Researcher: The target is a dual specificity protein phosphatase from Gammaproteobacteria: MDFVTDRLALGNAADAAGPPAAVTALLCVAAELDAPPAGLRFHKVPIIDFRPIPAPLLAEAVDWIEAQGPAERVLVYCNAGVGRSTSVVVAHLCVAQGMGFGQAVEFVARRRPHMSILPGLLTAIDRVRASRQR

The starting binder is a nanobody, numbered sequentially along its chain: QVQLVESGGGLVRPGGSLRLSCAASGSISSLNAVGWYRQAPGKQRELVARILRSGITIYADSVKGRFTISRDNAKNAVYLQMNSLKPEDTAVYYCNALRLRRGREEYWGQGTQVTVSS

Backbone model:
């Protein structure tokens, strides 16, 4: 498990099953995973590995992360923690924090080695941005 | 540029109920999230409940099962139904909204007092 910001971490299914005390909320972004043991705030966005993320699901994930209060520390996870979870966090940095796509990928890669992104991620990010226009 | 106005606060006995309302100057359907924070004397402001544009709700553990947040887009309002009120629920309750358009924009109401006392 790696923190990419003070409030946002990336991890795998094992990290979510036994999260450190600093983690207060869990976002599962893997369609095949069940909810971890009870006790933490939890939400699931069912993203399919190795496939483009539908823009509505990506928007839901970004909105949920941003809707947590300033005292919350969110673990975003998938099975291995290097594809879907990292793609969602890149999208969050772009959509919610205004980073450029290349900047966001580099930011996550420095903090989560061996990360990848799902196919068509920039297109999905652009669709989320477009859906938020007046 | 979004103005939020709370109403419905007041004095209530333990075990009682109140319904808070938050009216927005713009369309609430354009906001990514709308919800409630509270601040008791001498404490930090804490999230109570939030409803996302998708309809997903988020609650603080201390209010789960007692409080219900809802949205009425036709009336352009968000409501907090507070049941089984306890003295520890005494606080100023603030409406809060998030817009995620070009970054994170956050808007606050001026607050409404809720006092739970014998």
């Amino acid at each position: 498990m790696d923190f990419v910001t003070d409030r946002l971490a990336l991890g795998n299914a094992a990290d979510a099953a036994g999260p450190p005390a600093a983690v207060t909320a869990l976002l599962c972004v893997a369609a095949e995973l069940d909810a971890p043991p009870a006790g933490l705030r939890f939400h699931k966005v069912p993203i399919i590995d190795f496939r483009p993320i539908p823009a509505p699901l990506l928007a839901e994930a970004v909105d949920w992360i941003e809707a947590q209060g300033p005292a919350e520390r969110v673990l975003v996870y998938c099975n291995a923690g290097v594809g879907r979870s990292t793609s969602v966090v890149v999208a969050h940095l772009c959509v919610a924090q205004g980073m450029g796509f290349g900047q966001a990928v580099e930011f996550v890669a420095r903090r989560r080695p061996h990360m990848s992104i799902l196919p068509g991620l920039l297109t999905a990010i652009d669709r989320v941005r477009a859906s938020r226009q007046r | 540029q979004v103005q939020l106005v709370e109403s419905g606060g007041g004095l209530v006995r333990p075990g009682g109920s109140l319904r808070l309302s938050c009216a927005a100057s713009g369309s609430i359907s354009s906001l990514n999230a709308v919800g409630w924070y509270r601040q008791a004397p001498g404490k930090q402001r804490e999230l109570v409940a939030r409803i996302l544009r998708s309809g997903i709700t988020i609650y603080a553990d201390s209010v789960k099962g007692r409080f219900t947040i809802s949205r009425d887009n036709a009336k352009n309002a968000v409501y907090l139904q507070m049941n089984s009120l306890k003295p520890e629920d005494t606080a100023v309750y603030y409406c809060n909204a998030l817009r995620l358009r070009r970054g994170r924009e956050e808007y606050w109401g001026q607050g409404t007092q809720v006092t739970v006392s014998s």

Modeller: Every structure and outcome here is a computed prediction, and none comes from measurement.

Researcher: What happens to affinity when the binder takes Arg53 to Tyr in CDR2, with Leu100 to Gln and Arg101 to Lys in CDR3?

Modeller: Predicted affinity falls sharply, and no reliable binding pose emerges. In the starting design, Leu100 rests against the target's Glu66 and Arg132, while both binder arginines only graze the target. A polar glutamine may suit that spot poorly, but this design cannot separate the three substitutions. The starting sequence remains our template, the best so far.

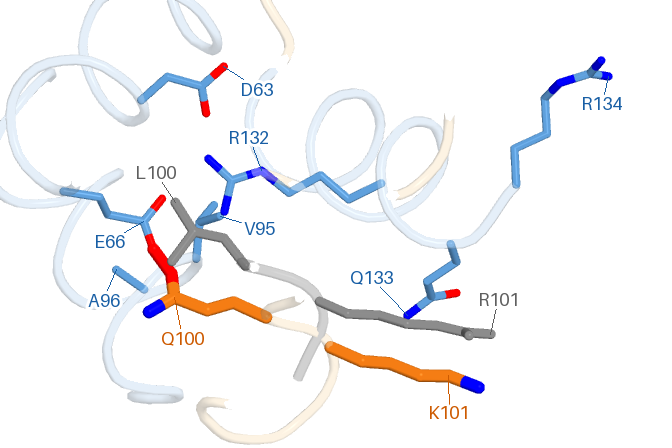
Leu100 to Gln and Arg101 to Lys near the target's Glu66, Arg132 and Gln133, with old side chains gray, new ones orange and target residues blue. In every panel, a dashed line is a polar contact in that particular model; the discussion ignores those that don't recur across predictions.

Researcher: If Leu100 to Phe were the only difference, would binding remain the same?

Modeller: No, it is predicted to increase. Phenylalanine keeps leucine's contacts and also reaches the target's Asp63. These helical target residues are charged, but their side-chain carbons offer a surface that a broad ring can plausibly cover. The binder's Arg104 gains a hydrogen bond to the backbone of target Glu66, although binder Asn32, Leu52 and Ile58 lose contacts with target Asp63, Trp64 and Ala67, respectively. This becomes the template.

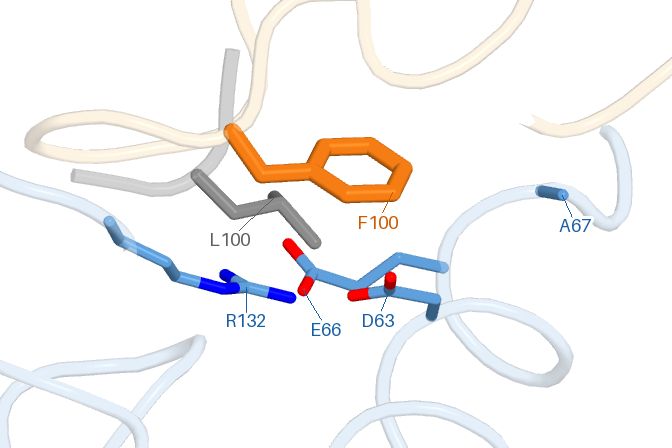
Leu100 to Phe beside the target's Asp63, Glu66, Ala67 and Arg132.

Researcher: Would Leu52 to Asn, Ile58 to Tyr and Phe100 to Asn together make the binder worse or better?

Modeller: Much worse, by prediction, with no dependable pose. In CDR2, Leu52 lies against the target's Asp63 and Ala67, and Ile58 against its Arg41 and Trp64. Two hydrophobic side chains, including the ring at 100, become small and polar while another grows, so lost packing and crowding are both possible.

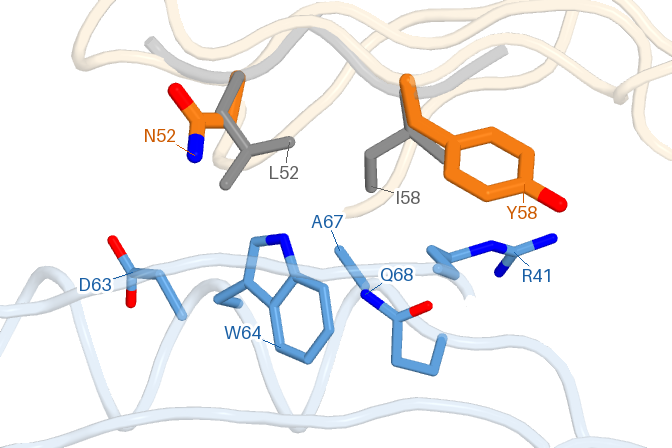
Ile58 to Tyr and Leu52 to Asn, overlaid on the template's pose near target Arg41, Asp63, Trp64 and Ala67.

Researcher: Does the Ser54 to Arg variant lose affinity?

Modeller: No, predicted affinity is preserved. This CDR2 serine has no steady contact, and arginine only brushes the target's Pro56, Ala59 and Glu60. A positive charge near glutamate looks attractive, but no salt bridge forms in this design. The template keeps serine.

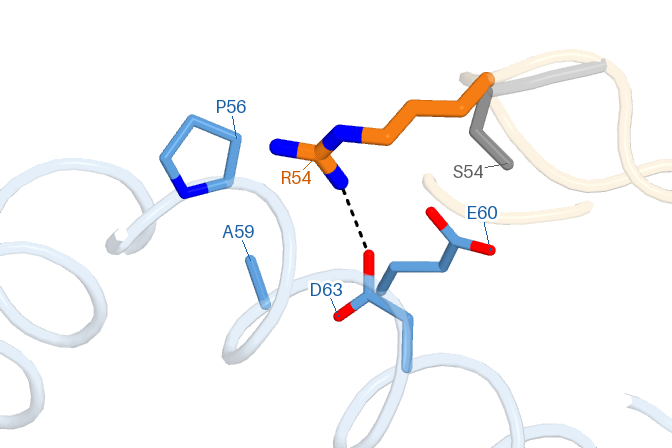
Ser54 to Arg near the target's Pro56, Ala59 and Glu60.

Researcher: Imagine the template with Asn32 to Ala, Ile56 to Trp and Leu98 to Gly. How would its affinity compare?

Modeller: It is predicted to be far lower, and the complex cannot be placed with confidence. Asn32, in CDR1, only skims the target's Asp63. Ile56, in CDR2, sits against target His43 on a strand and Glu60 on a helix, and Leu98, in CDR3, covers target Ala67. Tryptophan may be too bulky, while glycine removes a side chain and may loosen the loop.

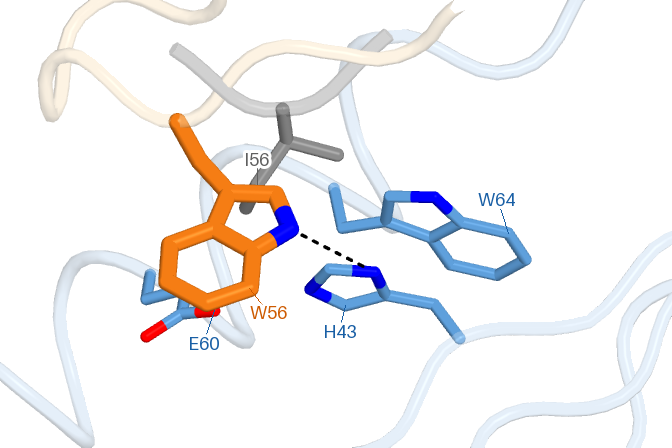
Ile56 to Trp beside the target's His43, Glu60 and Trp64.

Researcher: With Leu52 to Ile, Ile56 to Ser and Phe100 to Gln, would you call the binder stronger or weaker?

Modeller: Far weaker in the prediction, without a credible pose. Isoleucine moves the branch point of a side chain touching target Asp63 and Ala67, serine offers little to target His43 and Glu60, and glutamine replaces the ring. Less nonpolar contact is a plausible cause, though no single substitution can be blamed.

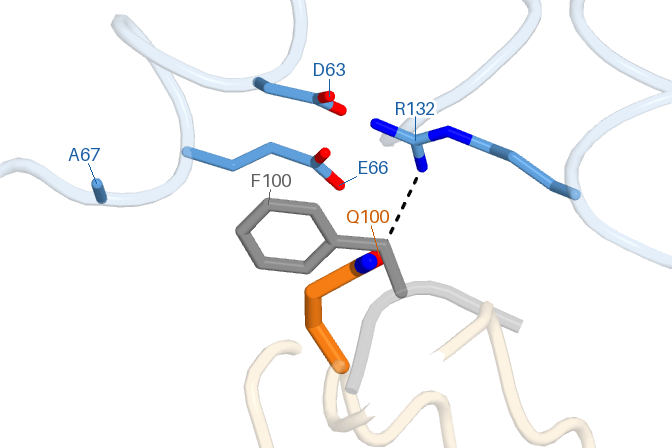
Phe100 to Gln beside the target's Asp63, Glu66 and Arg132.

Researcher: What happens to affinity with Ile56 to Leu, Ile58 to Val and Leu98 to Asn?

Modeller: Computed affinity drops steeply, and no trustworthy pose remains. The first two substitutions are conservative, reshaping the side chain against target His43 and Glu60 and shortening the one against Arg41 and Trp64. The third puts a polar amide where leucine meets the methyl group of target Ala67. Either that mismatch or a need for exact shape in CDR2 could explain it.

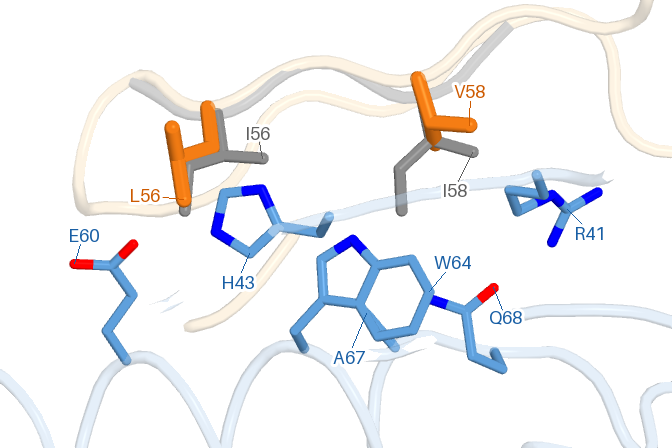
Ile58 to Val and Ile56 to Leu, overlaid on the template's pose near target Arg41, His43, Glu60 and Trp64.

Researcher: If Gly103 to Asn were the only difference, would binding remain the same?

Modeller: Yes, it is expected to stay about the same. Neither residue makes a lasting target contact from this CDR3 position, and the loop apparently tolerates a side chain here. The template is unchanged.

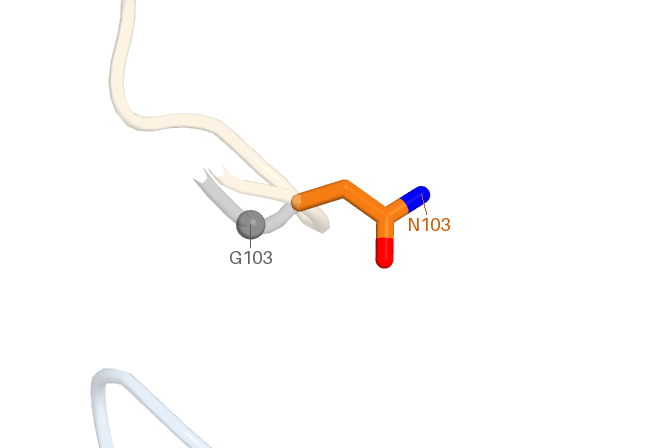
Gly103 to Asn, with no target residue close enough to draw.

Researcher: Would Arg50 to Lys, Ile56 to Val and Leu98 to Val make it worse or better?

Modeller: Much worse, as modelled, with no convincing pose. Arg50, in CDR2, touches target Ala67 and hydrogen-bonds to its backbone. Lysine keeps the charge but has less reach, and the valines shorten side chains that meet target His43, Glu60 and Ala67. All three keep their chemical class, which suggests that length and shape matter somewhere among them.

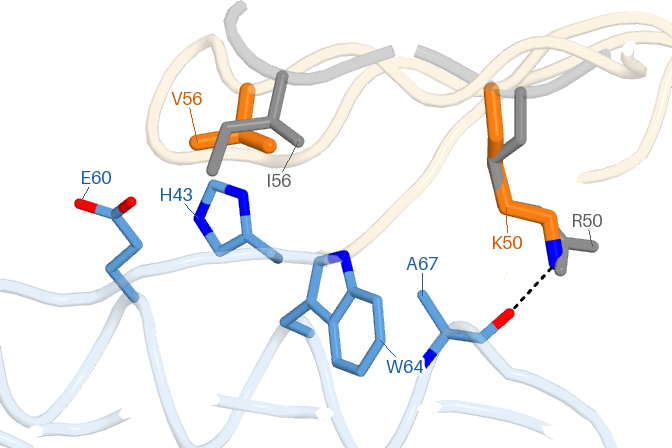
Ile56 to Val and Arg50 to Lys near the target's His43, Glu60, Trp64 and Ala67.

Researcher: Does a variant with Leu98 to Ala, Phe100 to Thr and Arg101 to Phe lose affinity?

Modeller: Yes, much of the predicted affinity is lost, and the pose becomes uncertain. Alanine and threonine probably cover less of the target around Ala67 and Glu66. Arg101 hydrogen-bonds to target Gln133 through its own backbone, which phenylalanine could in principle also do, so that substitution's share is unclear.

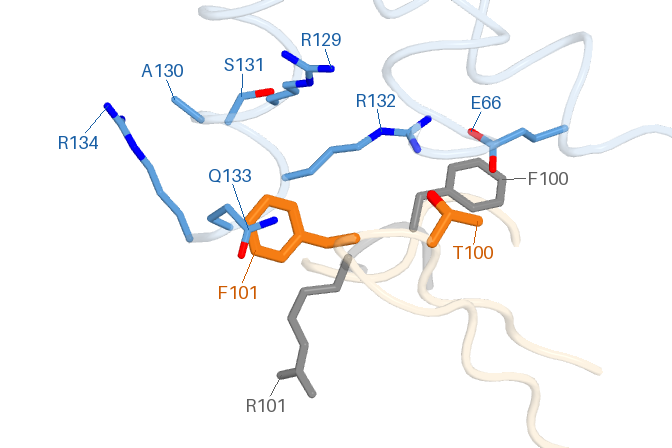
Phe100 to Thr and Arg101 to Phe, overlaid on the template's pose near target Glu66, Arg132 and Gln133.

Researcher: Imagine a version differing only by Phe100 to Met. How would it compare?

Modeller: It has lower predicted affinity than the template. Methionine touches the same target residues, Asp63, Glu66 and Arg132, and binder Asn32, Leu52 and Ile58 even recover the contacts they had with leucine at 100. The contacts alone therefore don't explain the decline. A flat, rigid ring may simply fit better than an aliphatic chain, so phenylalanine stays.

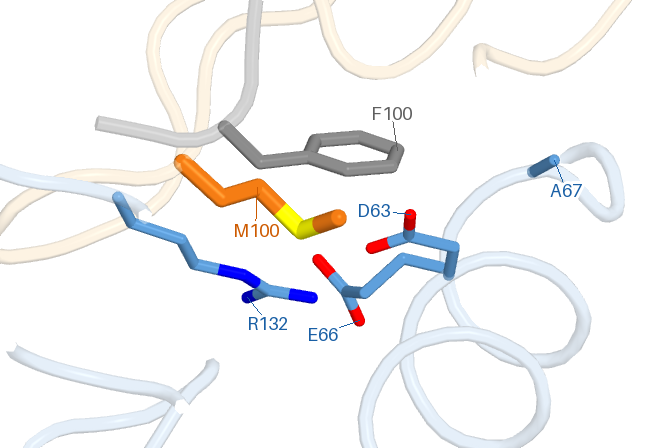
Phe100 to Met beside the target's Asp63, Glu66 and Arg132.

Researcher: With Arg53 to Lys, Ser54 to Arg and Gly55 to Asp, would the binder be stronger or weaker?

Modeller: Stronger, according to the prediction. None of the original residues contacts the target steadily, nor do Lys53 and Asp55. Arg54, however, now forms a salt bridge with target Glu60, and binder Leu52 regains target Trp64. Since Ser54 to Arg alone made little difference, its neighbours may help orient it, and the credit belongs to the set. All three enter the template.

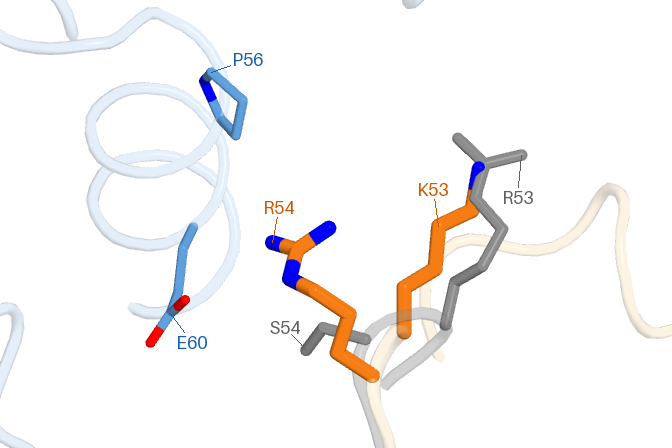
Ser54 to Arg and Arg53 to Lys near the target's Pro56 and Glu60.

Researcher: What happens to affinity with Leu52 to Arg, Leu98 to Trp and Phe100 to Asn?

Modeller: It falls a long way in the prediction, leaving no reliable pose. Leu52 nestles against target Asp63, Trp64 and Ala67. Arginine could pair with the aspartate but may not fit there, tryptophan at 98 may crowd target Ala67, and asparagine gives up the ring at 100. Their effects cannot be separated.

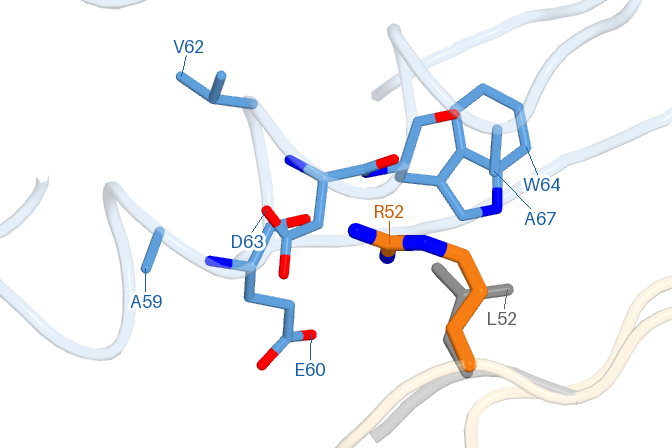
Leu52 to Arg, overlaid on the template's pose near target Glu60, Asp63, Trp64 and Ala67.

Researcher: If Asn32 to Asp were the only difference, would binding remain the same?

Modeller: Yes, predicted binding is roughly unchanged. Asparagine makes only glancing contact with target Asp63, and aspartate brings a like charge close to it. Any repulsion seems small, perhaps because the position is peripheral. The template keeps asparagine.

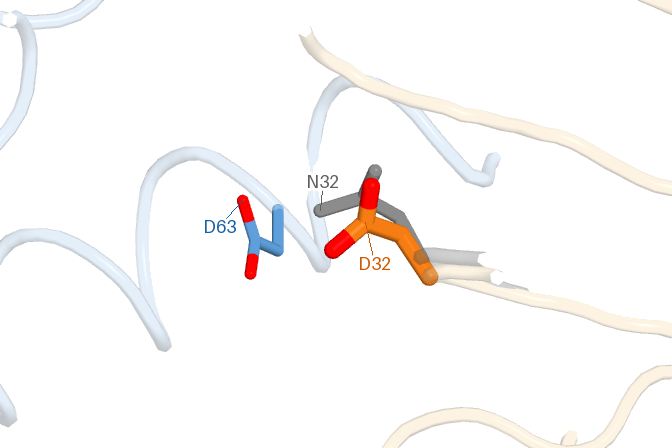
Asn32 to Asp near the target's Asp63.

Researcher: Would Phe100 to Gln alone make the binder worse or better?

Modeller: Far worse, by prediction, with no dependable pose. Glutamine could hydrogen-bond to target Asp63, Glu66 or Arg132, yet the site appears to want nonpolar bulk against them. Leucine, methionine and phenylalanine all support a pose, whereas every design with a polar residue here lacks one. This substitution may thus be enough to explain the earlier designs containing Gln100, though it does not clear their other substitutions.

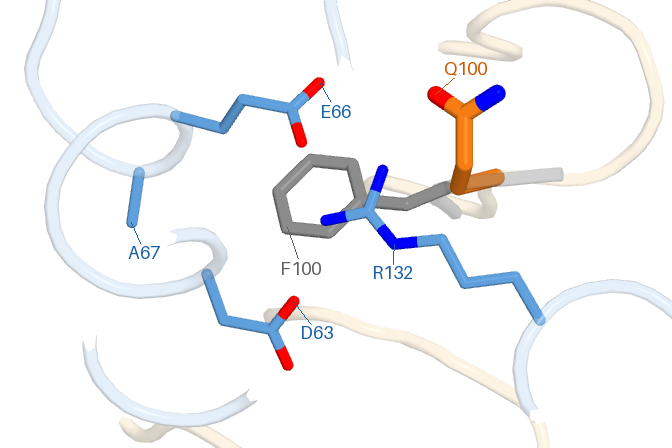
Phe100 to Gln, overlaid on the template's pose near target Asp63, Glu66 and Arg132.

Researcher: Does the Arg104 to Gln variant lose affinity?

Modeller: Yes, it loses predicted affinity. This CDR3 arginine hydrogen-bonds to the backbone of target Glu66, which the shorter, neutral glutamine only grazes. The pose shifts, and binder Leu98 comes away from target Ala67. Arginine seems to anchor the loop, and it stays.

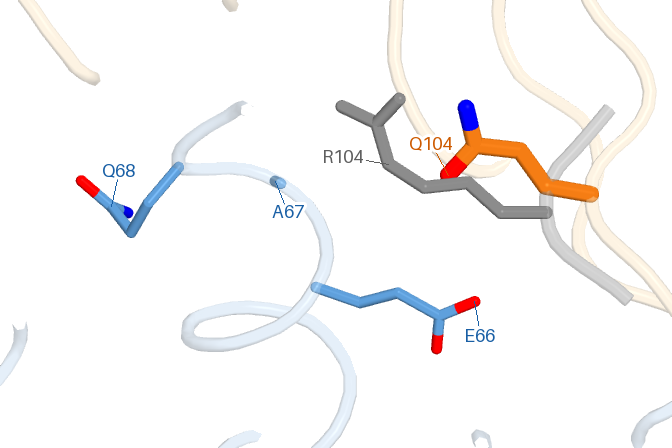
Arg104 to Gln near the target's Glu66, Ala67 and Gln68.

Researcher: Imagine a version differing only by Arg102 to Glu. How would its affinity compare?

Modeller: Its computed affinity is comparable. Both side chains just brush target Gln133, so charge appears to matter little at this CDR3 position. The template is unchanged.

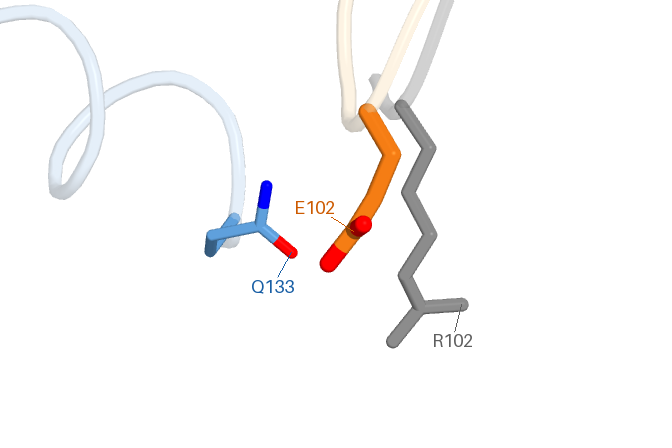
Arg102 to Glu near the target's Gln133.

Researcher: Which design is best overall?

Modeller: The one carrying Arg53 to Lys, Ser54 to Arg, Gly55 to Asp and Leu100 to Phe. It is predicted to bind far better than the starting design, with moderate confidence in the interface. Its sequence is: QVQLVESGGGLVRPGGSLRLSCAASGSISSLNAVGWYRQAPGKQRELVARILKRDITIYADSVKGRFTISRDNAKNAVYLQMNSLKPEDTAVYYCNALRFRRGREEYWGQGTQVTVSS

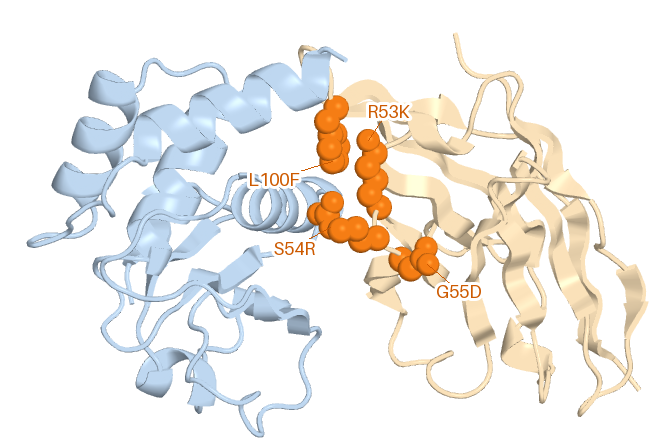
The whole final complex, with the target pale blue, the binder pale orange and side chains that differ from the start as orange spheres.

Researcher: What does this target want from a binder?

Modeller: The predictions favor hydrophobic cover along the target surface from Glu60 to Ala67, supported by well-placed arginines. The clearest preference is phenylalanine at binder position 100, against target Asp63, Glu66 and Arg132. Arg104 is favored for reaching the backbone of target Glu66, and Arg54, accompanied by Lys53 and Asp55, for pairing with target Glu60.

Binder Leu52, Ile56, Ile58 and Leu98 supply the remaining packing, Arg50 bonds to the backbone of target Ala67, and the backbone of Arg101 bonds to target Gln133. These look worth keeping, although they are only ever substituted in groups. Binder positions 32, 102 and 103 tolerate the substitutions tried. The predictions argue against a polar residue at 100, glutamine at 104, and changing several contacting side chains at once, even conservatively.